# Fitting a nanobody to a helical patch on a DUF6884 protein

A helix surface that mixes alanines with charged residues poses an awkward chemical problem. Alanine offers only a methyl group to pack against, while nearby glutamates are costly to bury unless they find polar partners. The site considered here, on a bacterial DUF6884 domain-containing protein, is such a surface.

Target sequence: MSERVLFVSCVGKKRARACPAKDIYESAWFLKARVFAERTGLPWYILSAEHGLLHPDTVIAPYEKTLNTMGVRDRRAWAERVAAEIAAELPVLKHATILAGDRYRDFLTPMLQAQGVQVDVPMQGLRIGEQLRWLDRHH

Starting nanobody (VHH): QVQLVESGGGLVQAEGSLRLSCLVSGDISNAIAEGWYRQAPGKQREFVARINFRGNTAYADSVRGRFTISKDNSKKTLYLQMGSLQPEDTAVYYCRLNGAKSYWGQGTQVTVSS

Nothing here is measured in an assay; all structures and effects on binding are a model's predictions. A script chooses the mutations, and each variant is compared with the parent sequence, meaning the best design so far. Residues are numbered sequentially along each chain, without an antibody numbering scheme.

## CDR1 and CDR2

The first variant combines I32L in CDR1 with N52D and F53Y in CDR2. The model cannot place the starting nanobody reliably, so the original residues have no assignable contacts. This variant is predicted to bind more weakly and is discarded. Its placement is also uncertain, so contacts cannot explain the effect of the reshaped aliphatic side chain, new negative charge and added hydroxyl.

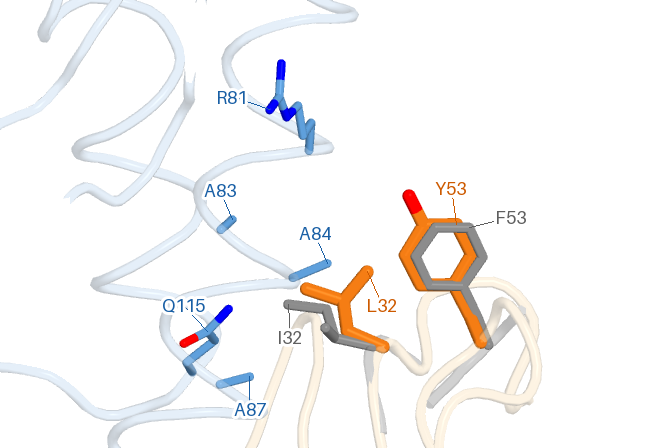
I32L and F53Y near target Arg81, Ala84 and Ala87, with the parent laid onto the variant's pose; old side chains are gray, new ones orange and target residues blue. In every panel, a dashed line is a polar contact in that particular model; the discussion ignores those that don't recur across predictions.

A33I, R50H and A58F enlarge two binder alanines and shorten an arginine, none with a known partner. The modelled interaction gets weaker. The extra hydrophobic surface produces no dependable pose, and the starting sequence stays.

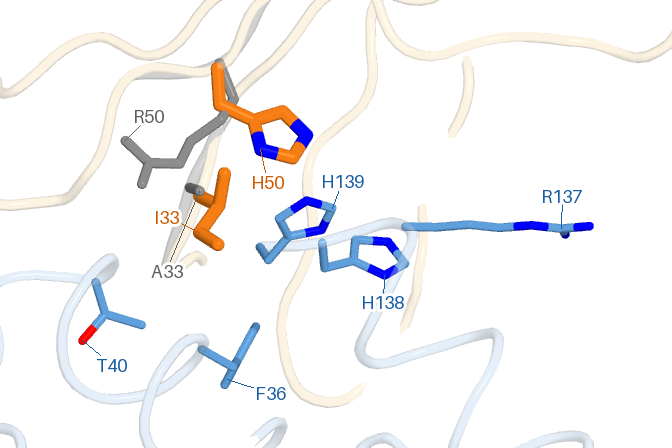
R50H and A33I near target Phe36, Thr40, Arg137, His138 and His139, with the parent laid onto the variant's pose.

R50S and R54E remove two positive charges from CDR2 and add a negative one, again at positions without defined contacts. The result is inferior by the score and is dropped. A more negative loop might suit a glutamate-bearing site poorly, but with no settled pose this is conjecture.

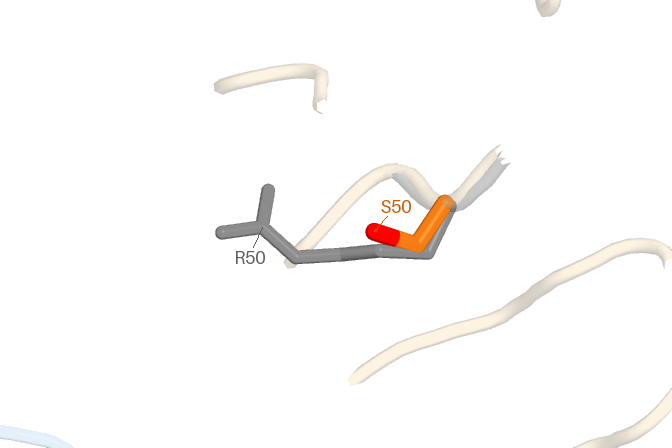
R50S, with the parent laid onto the variant's pose and no target residue near enough to draw.

## CDR3, CDR2 and the target's alanines

F53S removes an aromatic ring from CDR2, while N98I trades a polar amide in CDR3 for a branched hydrocarbon. Neither old residue has an established partner. By the model, this variant is far more likely to bind, and it becomes the parent sequence.

A defined pose now appears, with binder Ile98 against target Ala88, while binder Ser53 makes no lasting contact. Isoleucine can cover an alanine methyl without burying a polar group, which makes N98I a plausible source of the gain. The two mutations arrive together, however, and losing the phenylalanine may also matter.

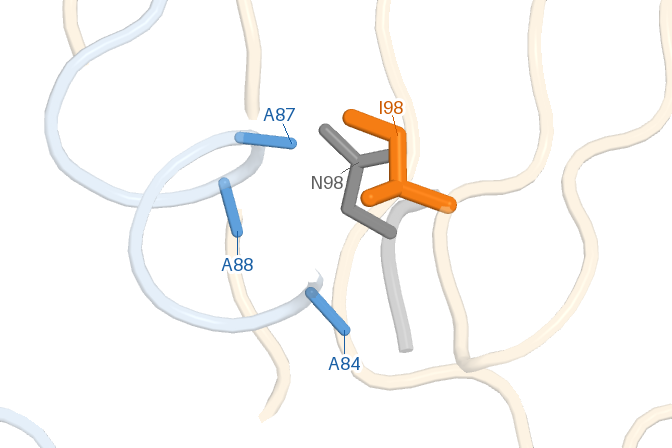
N98I beside target Ala84, Ala87 and Ala88.

R50T and I98L alter two binder residues that rest on target Ala88. Binder Arg50 also donates a hydrogen bond to that alanine's backbone and forms a salt bridge with target Glu89. The pair is predicted to be severely damaging and is not kept. The defined pose disappears. Threonine is probably too short to replace the arginine's polar contacts, and leucine's different branching may add to the loss.

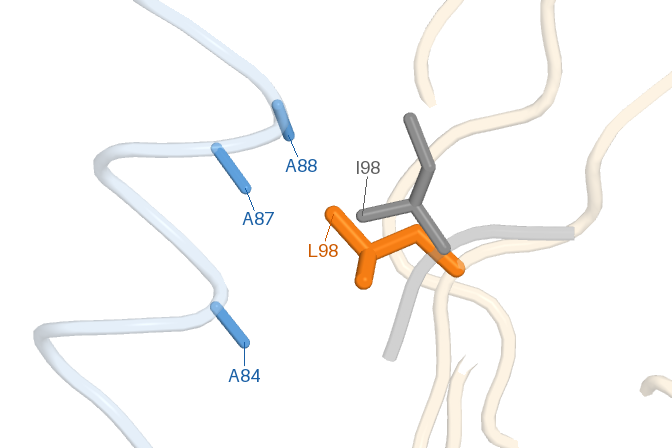
I98L laid onto the parent's pose, beside target Ala84, Ala87 and Ala88.

R50F, I98T and G99I change the same two residues on target Ala88, plus a glycine that grazes target Ala84. The modelled interaction gets much weaker, leaving the parent in place. No reliable arrangement remains. Phenylalanine's side chain cannot donate a hydrogen bond and threonine offers less nonpolar surface than isoleucine, so both ways of engaging the target's Ala88 are probably compromised.

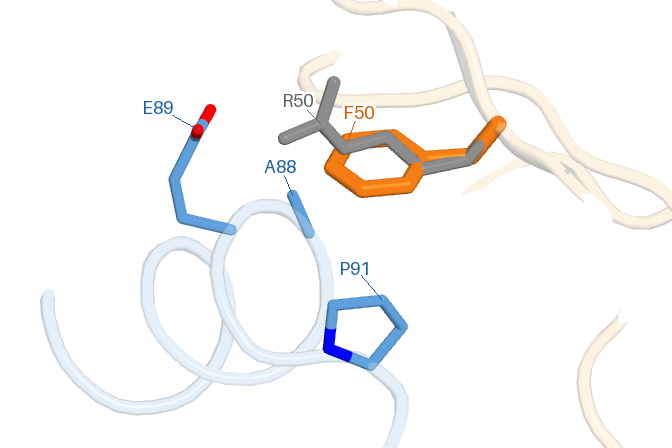
R50F laid onto the parent's pose, near target Ala88, Glu89 and Pro91.

R54K, G99R and K101G rearrange the binder's positive charges. Of the old residues, only Gly99 reaches the target, brushing Ala84. This variant is predicted to bind more tightly, and all three mutations are carried forward.

Binder Arg99 still only brushes that alanine, Lys54 and Gly101 have no persistent partners, and binder Ile32 loses its packing on target Ala88. These contacts do not explain the gain, which might reflect altered CDR3 flexibility or charge placement.

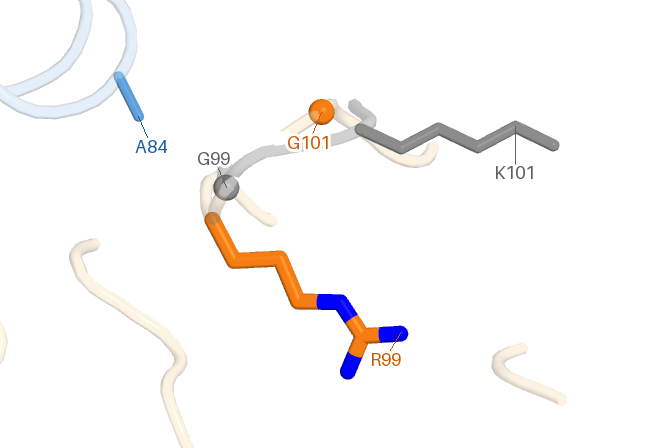
G99R and K101G, with target Ala84.

## Around the target's Ala88 and Glu89

N52Y, R99G and A100K come next. Binder Asn52 hydrogen-bonds to target Glu89, Arg99 lightly touches target Ala84, and Ala100 skims target Glu80 and Ala84. The variant is far inferior by the score and is set aside. It has no trustworthy pose. A tyrosine holds its polar group much farther out than asparagine does, so losing the hydrogen bond is a reasonable suspect, alongside the CDR3 changes.

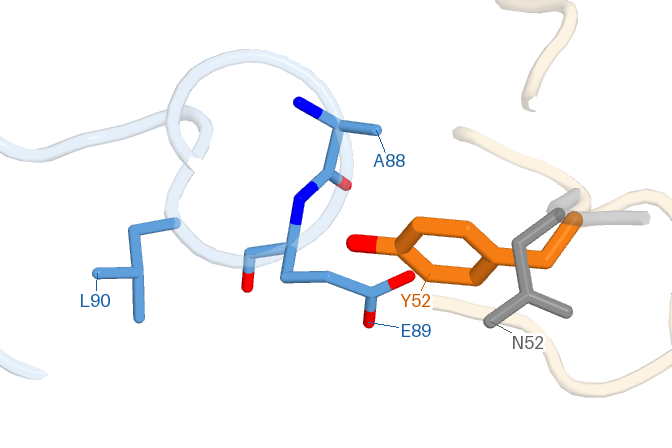
N52Y laid onto the parent's pose, near target Ala88, Glu89 and Leu90.

A33T, N52T and Y59H replace, respectively, an alanine packed against target Ala88, the asparagine bonded to target Glu89, and a tyrosine in marginal contact with target Met1. The model finds this nanobody much less likely to bind, and the parent stands. Its position on the target becomes uncertain. Threonine may be too bulky for the close alanine-to-alanine fit at position 33, or too short to reach the glutamate from position 52.

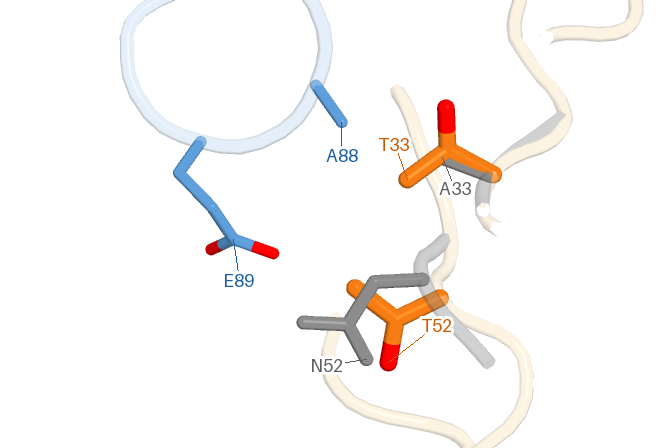
A33T and N52T laid onto the parent's pose, with target Ala88 and Glu89.

## Along the helix from Glu80 to Glu89

I32Y and R50H change the isoleucine lying on target Ala84 and Glu85 and the arginine engaging target Ala88 and Glu89. Predicted binding is far weaker, so neither is retained.

Here the contacts can still be read. Binder Tyr32 keeps both packing partners. Binder His50 keeps the backbone hydrogen bond and packing at target Ala88 and adds target Pro91, but the salt bridge is gone. The lost charge or the bulk of the tyrosine could be responsible; similar contacts need not mean an equally good fit.

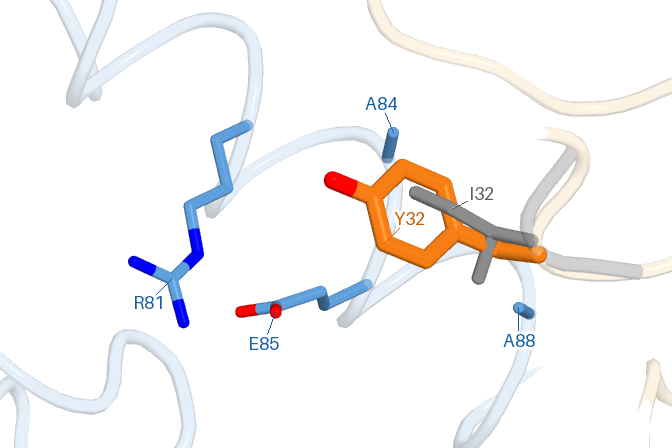
I32Y beside target Arg81, Ala84, Glu85 and Ala88.

I32V, R99H and A100S trim the side chain on target Ala84 and Glu85 and alter two CDR3 residues at the fringe of target Ala84 and Glu80. The modelled interaction weakens, and the variant is dropped. Binder Ser100 now packs against target Glu80 and His99 remains peripheral, but Val32 reaches only target Ala84, and binder Ala58 loses target Met1. Valine, one carbon smaller, seems too short to span both partners on the helix.

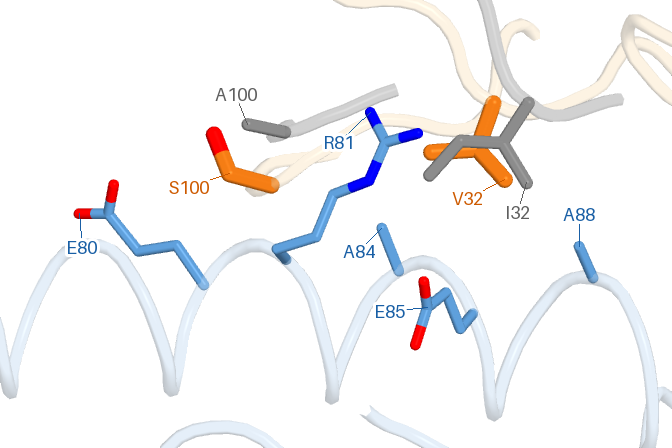
I32V and A100S with target Glu80, Arg81, Ala84, Glu85 and Ala88.

I32Q, Y59M and R99Y replace that same isoleucine and two residues with glancing contacts to target Met1 and Ala84. The combination is predicted to be highly damaging and goes no further. The model no longer settles on a pose. Glutamine would put a polar amide against the target's Ala84 methyl, probably a poor exchange, though its effect is not isolated.

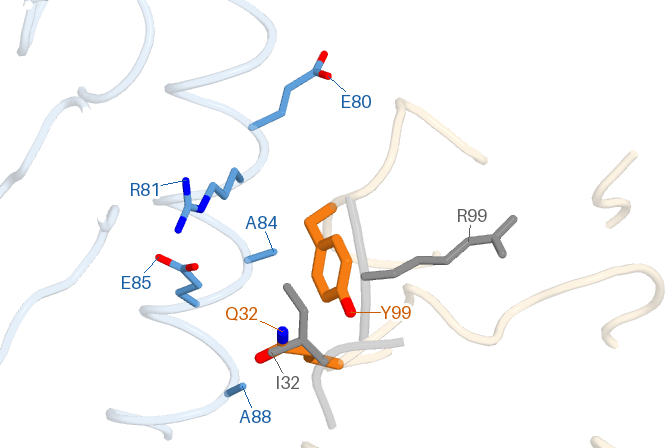
I32Q and R99Y with target Glu80, Arg81, Ala84, Glu85 and Ala88.

I32M, N52Y and A100Y affect the packing on target Ala84 and Glu85, the hydrogen bond to target Glu89, and the light contact with target Glu80 and Ala84. This variant is far less likely to bind, by the model, and the parent is kept. No convincing pose emerges. Two new aromatic rings may crowd the helix, and flexible methionine may pack less firmly than isoleucine.

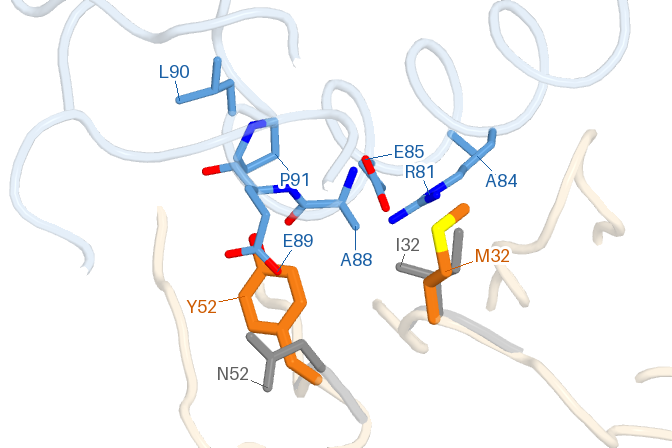
I32M and N52Y laid onto the parent's pose, near target Ala84, Glu85, Ala88 and Glu89.

I32V and R50L shorten the residue on target Ala84 and Glu85 and put a hydrocarbon in place of the arginine at target Ala88 and Glu89. The pair is greatly inferior by the score and is rejected. The binder loses its defined placement. Because an earlier variant with Val32 holds its pose, suspicion falls more on Leu50, whose side chain can make neither of arginine's polar contacts.

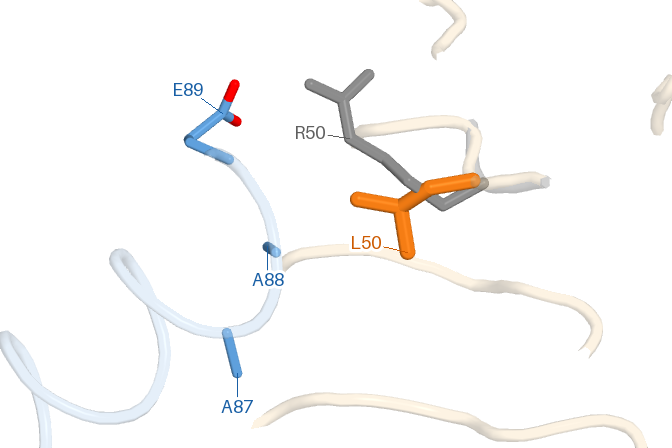
R50L laid onto the parent's pose, near target Ala87, Ala88 and Glu89.

R99W and A100M introduce large hydrophobic groups where binder Arg99 just reaches target Ala84 and Ala100 just reaches target Glu80 and Ala84. The nanobody is predicted to bind much more weakly, so the parent remains. It cannot be placed with confidence. A light contact need not signal a cavity to fill, and this charged edge may offer nowhere to bury such side chains.

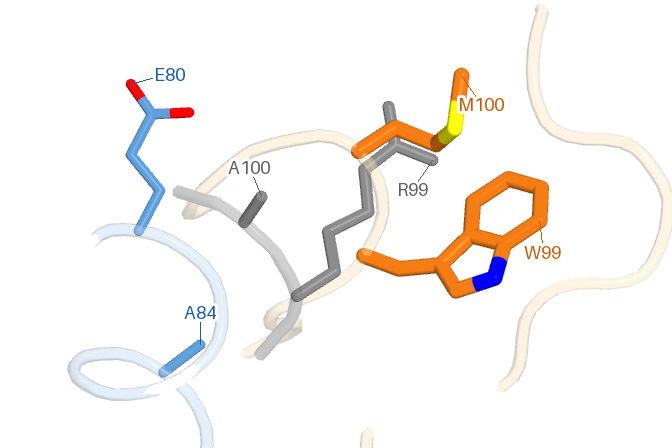
A100M and R99W laid onto the parent's pose, with target Glu80 and Ala84.

## The helix face and the neighboring loops

I28T, I32L and T57I change one binder residue that contacts the target, Ile32 on Ala84 and Glu85, and two with no steady partner. The set is predicted to be advantageous and becomes the parent sequence.

Binder Leu32 covers the same two target residues, while Thr28 and Ile57 remain without stable contacts. Binder Phe47 loses its packing on target Met1, and binder Arg50 loses its salt bridge to target Glu89 but keeps its backbone hydrogen bond. The contacts give no clear reason for the gain, although they suggest that the salt bridge is dispensable in this setting.

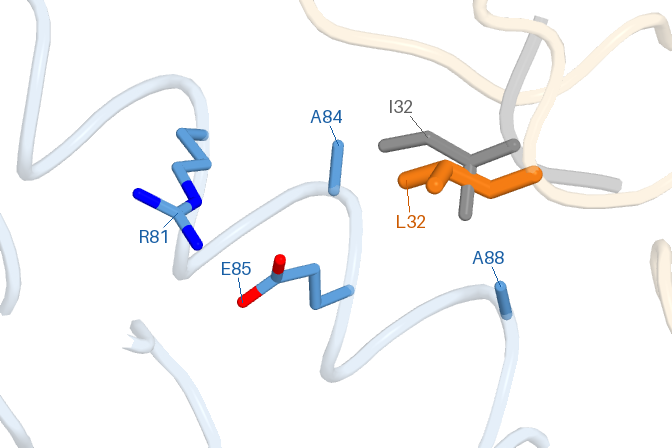
I32L beside target Arg81, Ala84, Glu85 and Ala88.

R50W, R96T and I98L act on the middle of the interface. Binder Arg50 bonds to the target's Ala88 backbone and leans on its Pro91, binder Arg96 grazes target Ala87, and binder Ile98 covers target Ala84, Ala87 and Ala88. The modelled interaction becomes far weaker, and the mutations are discarded. The pose is again unresolved. A rigid indole probably cannot reproduce arginine's hydrogen-bond geometry, and leucine may fit the alanines less well.

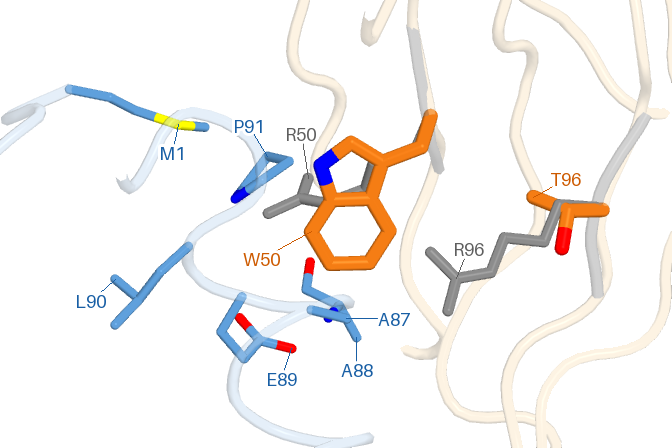
R50W and R96T laid onto the parent's pose, near target Met1, Ala87, Ala88, Glu89 and Pro91.

L32I and A58L restore isoleucine at the position on target Ala84 and Glu85 and enlarge the alanine on target Met1. The pair is predicted to be tolerated, with essentially no change, so the parent is retained.

Binder Ile32 keeps both partners, and Leu58 reaches target Pro91 as well as Met1. Binder Phe47 regains target Met1, and Arg50 regains its packing on target Ala88 and salt bridge to Glu89. Meanwhile, binder Ala33 loses target Ala88 and Ile98 loses target Ala87. The added contacts appear to be offset by poorer coverage of the alanines.

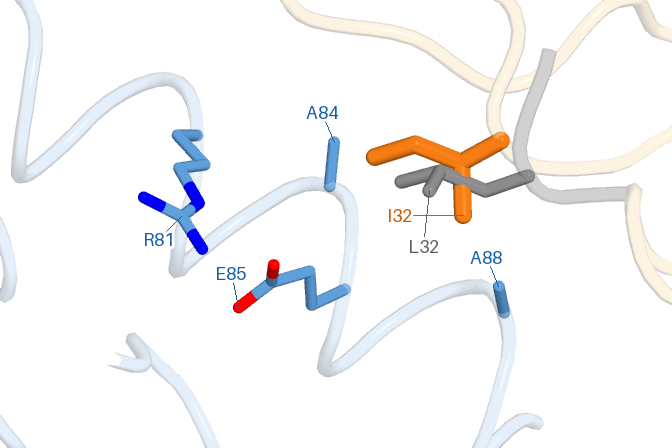
L32I beside target Arg81, Ala84, Glu85 and Ala88.

## What this target wants from a binder

The best design carries I28T, I32L, F53S, R54K, T57I, N98I, G99R and K101G. It is far superior to the start by the score, and its interface is predicted with confidence.

Final sequence: QVQLVESGGGLVQAEGSLRLSCLVSGDTSNALAEGWYRQAPGKQREFVARINSKGNIAYADSVRGRFTISKDNSKKTLYLQMGSLQPEDTAVYYCRLIRAGSYWGQGTQVTVSS

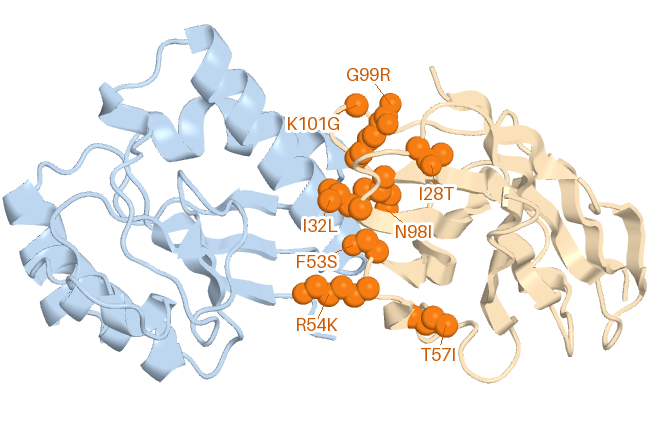
The whole final complex, with the target pale blue, the binder pale orange and side chains that differ from the start as orange spheres.

The predictions favor medium-sized aliphatic side chains over the target's alanines. Binder Ile98 covers target Ala84, Ala87 and Ala88, leucine or isoleucine at position 32 spans target Ala84 and Glu85, and the small Ala33 sits against target Ala88. Around this core, binder Phe47 in the framework meets target Pro91 and Val92, Ala58 meets target Met1, and Ala100 meets target Glu80.

They also favor well-placed hydrogen-bond donors: binder Arg50 for the target's Ala88 backbone and binder Asn52 for its Glu89. Every variant replacing either fares worse, although always with other mutations present. A salt bridge from Arg50 appears optional.

The changes to avoid, on this combined evidence, are replacing Arg50, Asn52 or Ile98, putting a shorter, polar or aromatic residue at position 32, enlarging Ala33, and loading positions 99 and 100 with bulky hydrophobic groups. The model prefers a close nonpolar fit over the alanines, with polar partners for the backbone and glutamate beside them.